Scientist: Which surface of the target does this nanobody cover?

The target is the ribonuclease P protein component from unclassified Bacteroidota: MDTDTKTPSGNKLPKLQRLHGKKAVSMLFSSGTSFFQYPFKIVTSSPTEPTKVPLRFMVSISKRNFKNATDRNRIKRQVREAWRTQKQPLDEVLIKQQKNLDVAFIFTSKNILPSSEINNKIKRVIERLKQDHEVHHTTSG

The starting nanobody is: DVQLQASGGGSVQAGGSLRLSCVASQNVDLEIMVGWYRQVPGSQRERVALIALDSPTYAGSVEGRFTISRDNAKNSIYLQMNNLKPEDSAVYYCRALDIYDYWGQGTQVTVSS

Colleague: It covers a target helix bearing Lys22, Lys23, Ser26, Phe29 and Ser30, strands carrying Phe36, Lys41 and Ile106, and a loop around Arg64. Numbering is sequential, without an antibody scheme. The structures, and every verdict on whether binding strengthens, weakens or holds, come from computation rather than measurement.

Scientist: How does the mutant with A52I and L53V in CDR2 fare?

Colleague: It scores below the starting sequence. Originally, Ala52 grazes target Val25 and Phe29, while Leu53 rests against target Val25 and Met58. The mutant cannot be placed reliably, so the cause is unclear.

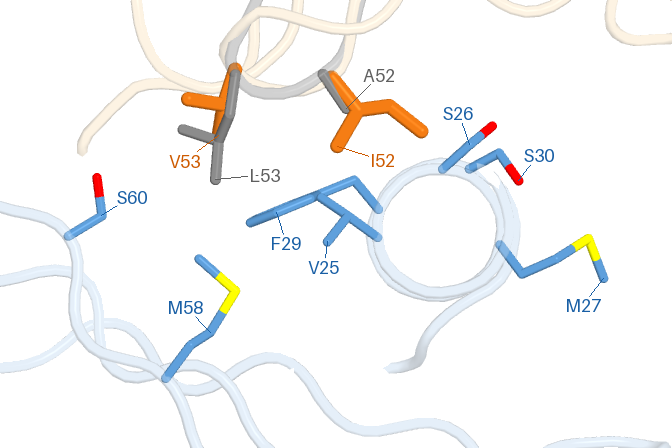
A52I and L53V overlaid on the earlier pose near target Val25, Phe29 and Met58, with old side chains gray, new ones orange and target residues blue. Throughout, dashed lines are the polar contacts of just the one model drawn; a bond that most other predictions lack is treated as absent in the text.

Scientist: What about L50T and L53I in CDR2, with D101P in CDR3?

Colleague: That also scores below the start. Leu50 originally lies against target Ser26 and Ser30, and Asp101 just reaches target Lys41. Reshaping both leucines may spoil their fit, but no dependable structure emerges to show it.

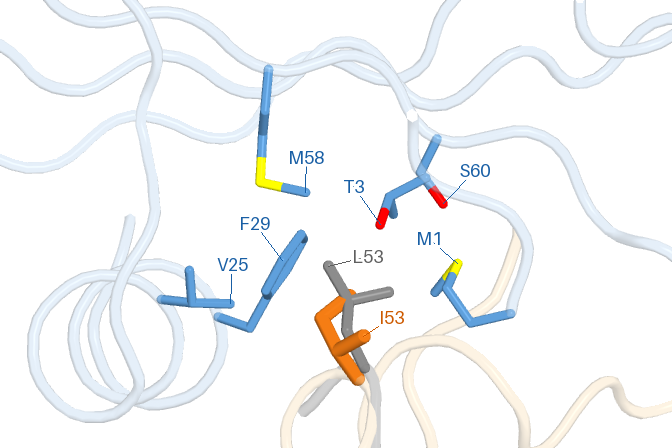
L53I near target Val25, Phe29 and Met58.

Scientist: And E31D in CDR1 with L97M in CDR3?

Colleague: This pair scores above the start and becomes the parent sequence for further replacements. Glu31 hydrogen-bonds to the backbone of target Lys63; the shorter Asp31 instead bonds to target Ser62 and the Arg64 backbone. Met97 keeps leucine's contact with target Lys41 but leaves Phe29. Binder Asp54 also gains a salt bridge to target Lys63. Either replacement could be responsible.

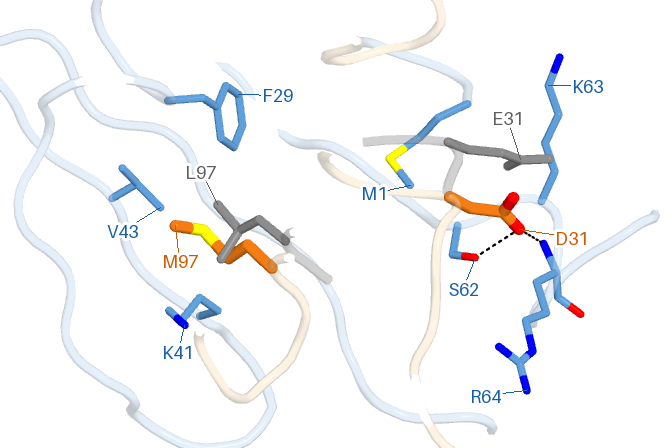
E31D and L97M with target Phe29, Lys41, Ser62 and Arg64.

Scientist: What do A52V and T57D do in CDR2?

Colleague: Together they score above the parent sequence, and both are kept. Val52, like alanine, sits against target Phe29. Asp57 retains threonine's hydrogen bond to target Ser26 and trades packing against Lys22 for a salt bridge with Lys23. An acid plausibly suits this basic helix, though valine may contribute.

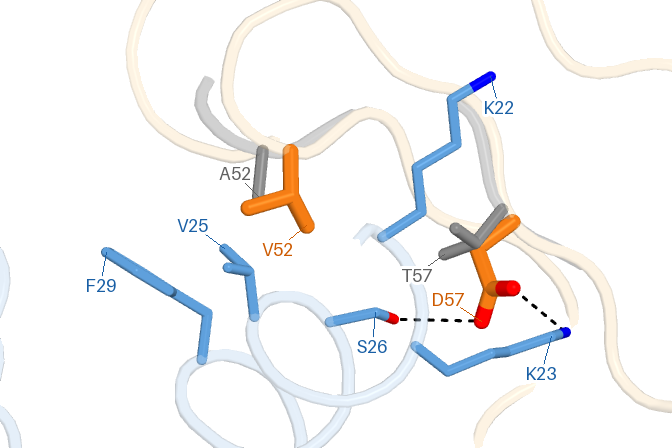
A52V and T57D with target Lys23, Ser26 and Phe29.

Scientist: How about N27W in CDR1 with V52Q?

Colleague: The mutant scores far below the parent sequence. Asn27's backbone bonds to target Arg64 and Val52 meets target Phe29, but their replacements have no trustworthy placement. Polar glutamine may suit the aromatic ring poorly, or tryptophan may be too bulky.

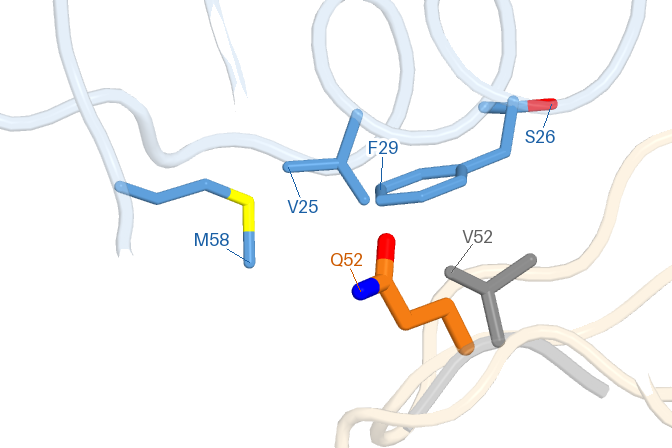
V52Q near target Val25 and Phe29.

Scientist: And I99R alone, in CDR3?

Colleague: It scores above the parent sequence and is carried forward. Like isoleucine, Arg99 lies against target Phe36 and Thr108 and bonds through its backbone to target Lys41. Arginine's long hydrocarbon stem can preserve such packing, but these unchanged contacts don't explain the gain.

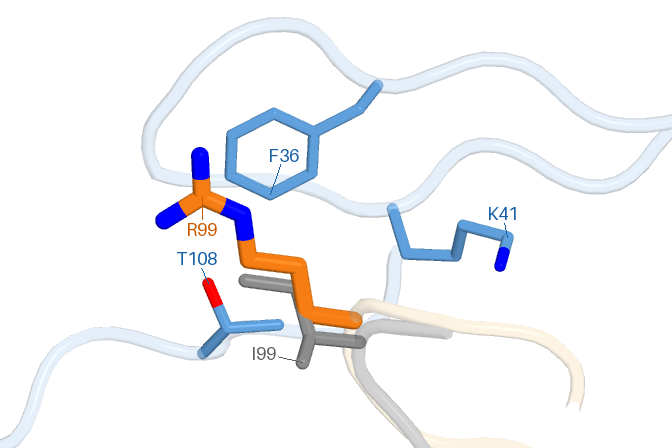
I99R with target Phe36, Lys41 and Thr108.

Scientist: What happens with P56I in CDR2 and Y100P in CDR3?

Colleague: They score far below the parent sequence. Ile56 keeps proline's backbone bond to target Lys22, while Pro100 loses tyrosine's faint contact with target Lys41. That lysine gains a salt bridge with binder Asp101 but loses its bond to binder Arg99, perhaps because CDR3 shifts.

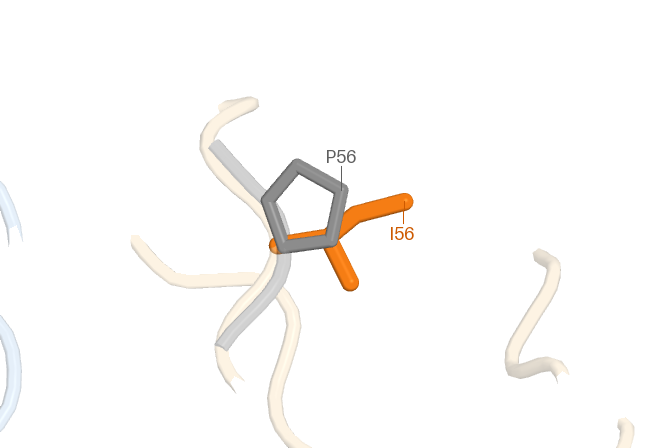
P56I, with no target residue near enough to draw.

Scientist: What of D54G in CDR2 with M97L?

Colleague: This mutant scores below the parent sequence. Glycine gives up the salt bridge to target Lys63. Leu97 touches target Phe29, as Met97 now does, and adds Lys41. The lost bridge might matter here, but the two effects aren't separated.

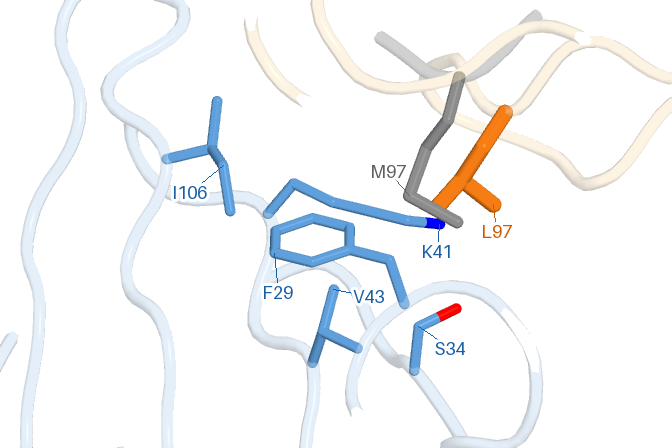
M97L with target Phe29, Lys41 and Val43.

Scientist: And S55L in CDR2 with D101I?

Colleague: The pair scores below the parent sequence. Before and after, position 55 only brushes target Lys22, and position 101 target Lys41, so the added hydrophobic groups probably find little to cover. Binder Arg95 also loses hydrogen bonds to the target backbone at Phe29 and Ser30.

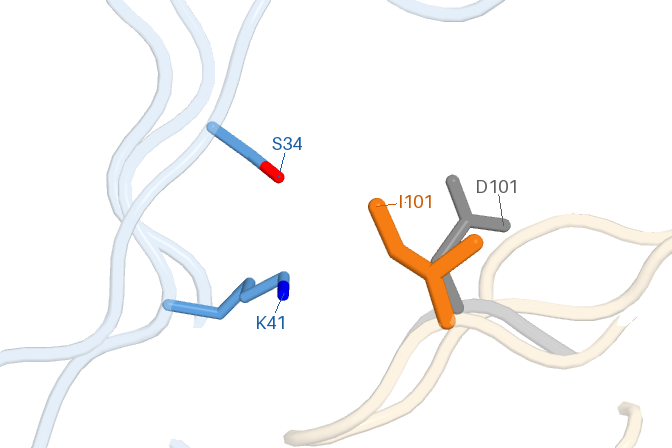
D101I near target Ser34 and Lys41.

Scientist: How does L30I in CDR1 do with L50D?

Colleague: It scores about level with the parent sequence, which stays. Position 30 skims target Arg64 either way. Asp50 swaps leucine's packing against target Ser30 for a hydrogen bond to Ser26, while binder Asp57 loses its own bond to that serine, possibly an even trade.

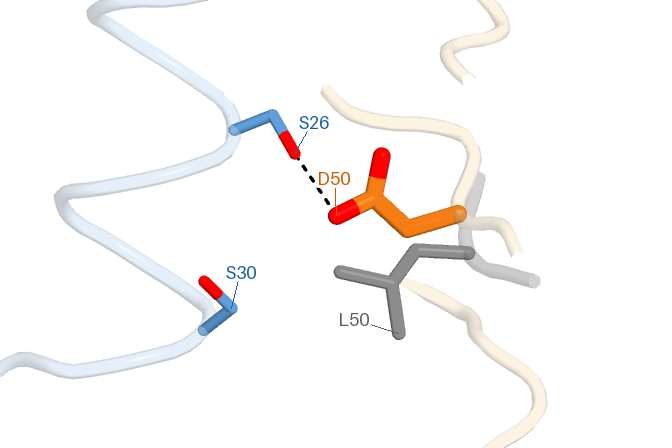
L50D with target Ser26 and Ser30.

Scientist: What does Y100P do by itself?

Colleague: It scores far below the parent sequence. The light touch on target Lys41 disappears, as do hydrogen bonds from binder Gln26 and Val28 to target Arg64, and from binder Asp29 to target Ser62. Proline's backbone constraint may alter how this nanobody sits.

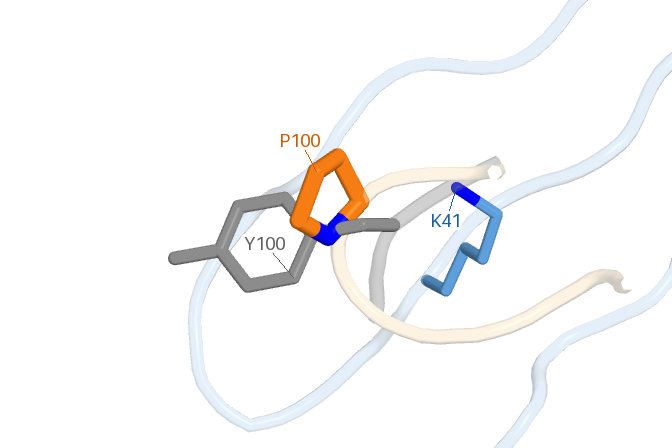
Y100P near target Lys41.

Scientist: And D31H?

Colleague: The mutant scores roughly even with the parent sequence and isn't kept. Asp31 bonds to the backbone of target Arg64; histidine bonds to that residue and leans against it. Added packing may offset the loss of those same bonds from binder Gln26, Val28 and Asp29.

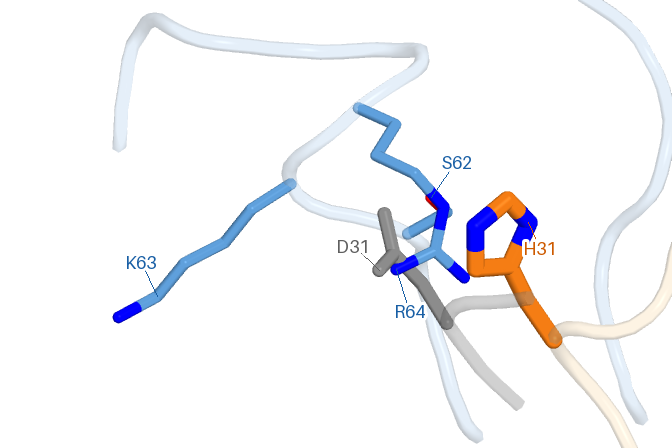
D31H with target Ser62, Lys63 and Arg64.

Scientist: What if D54G, P56I and Y100P come together?

Colleague: The combination scores above the parent sequence and takes its place. Gly54 loses the bridge to target Lys63, Ile56 loses the backbone bond to target Lys22, and Pro100, like tyrosine, grazes target Lys41. Meanwhile, binder Leu53 gains packing against target Phe29, and binder Met97 against target Lys41.

Only D54G distinguishes this from the P56I and Y100P mutant, so glycine helps in this setting, although it belongs to a losing pair with M97L. Its flexibility may let CDR2 settle differently, but the contacts don't fully explain the reversal.

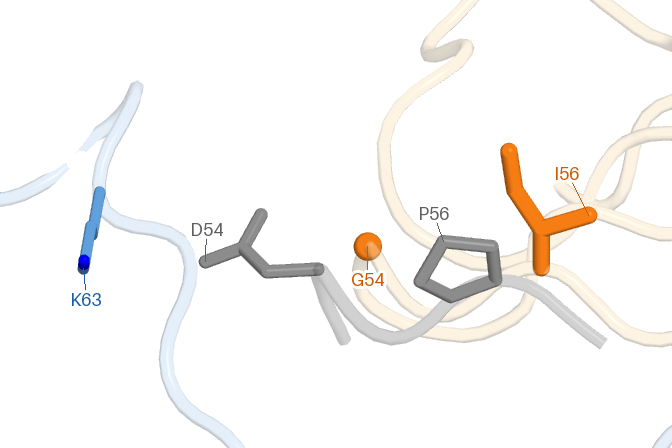
D54G and P56I with target Lys63.

Scientist: How about D29N in CDR1 with S55I?

Colleague: That scores below the new parent sequence. Position 29 still hardly reaches target Arg64, and position 55 still rests on target Lys22. The cost may lie elsewhere, since hydrogen bonds vanish between binder Arg95 and target Phe29, and between binder Arg99 and target Lys41.

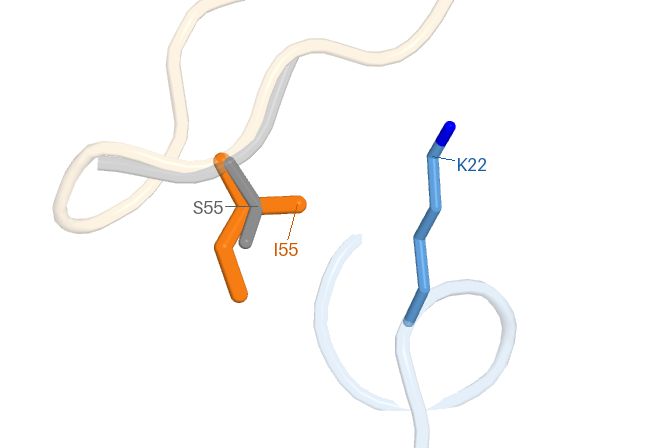
S55I beside target Lys22.

Scientist: And D29N with its neighbor V28I?

Colleague: This mutant scores above the parent sequence, and both replacements stay. Neither valine nor isoleucine at 28 holds a target contact, and Asn29 loses aspartate's slight touch on target Arg64. Binder Leu53 gains packing against target Ile106, so the benefit may be indirect.

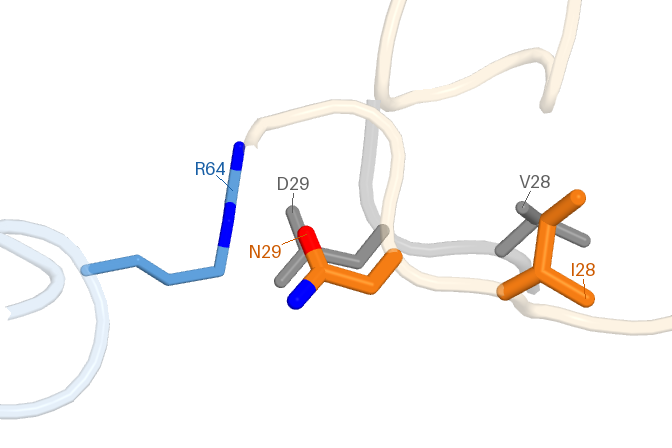
V28I and D29N near target Arg64.

Scientist: What about V52T with R95V in CDR3?

Colleague: They score far below the parent sequence. Beforehand, Val52 presses against target Phe29, and Arg95 lightly touches target Phe29 and Ser30. Threonine's hydroxyl may be unwelcome beside the ring, but the mutant has no reliable pose, and losing arginine could also matter.

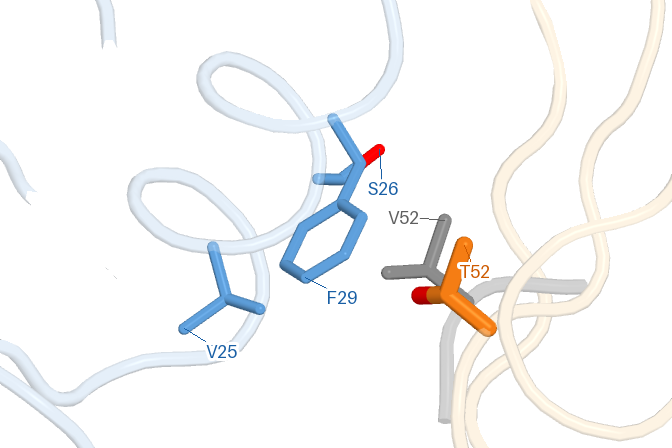
V52T overlaid on the earlier pose near target Val25, Ser26 and Phe29.

Scientist: Which design is best overall?

Colleague: The one carrying V28I, D29N, E31D, A52V, D54G, P56I, T57D, L97M, I99R and Y100P. It scores far above the start, with a confidently predicted interface.

Its sequence is: DVQLQASGGGSVQAGGSLRLSCVASQNINLDIMVGWYRQVPGSQRERVALIVLGSIDYAGSVEGRFTISRDNAKNSIYLQMNNLKPEDSAVYYCRAMDRPDYWGQGTQVTVSS

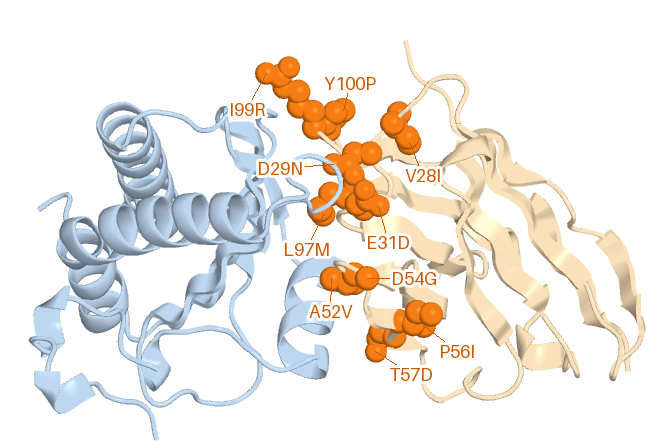
The final complex, with the target pale blue, the binder pale orange and side chains that differ from the start as orange spheres.

Scientist: So what does this target want from a binder?

Colleague: The predictions favor hydrophobic side chains around target Phe29, supplied by binder Ile32, Met33, Val52, Leu53 and Met97. Around that core, they favor acids facing bases: binder Asp31, Asp57 and Asp101 pair with target Arg64, Lys23 and Lys41, respectively. Binder Arg99 covers target Phe36, and the CDR3 backbone at 98 and 99 hydrogen-bonds to target Lys41.

Mutants with polar residues at binder position 52, or with Leu53 or Ser55 replaced, are disfavored, though each carries other changes too. The predictions also argue against Y100P alone, favoring it only alongside both D54G and P56I, so loop replacements are best judged in combination.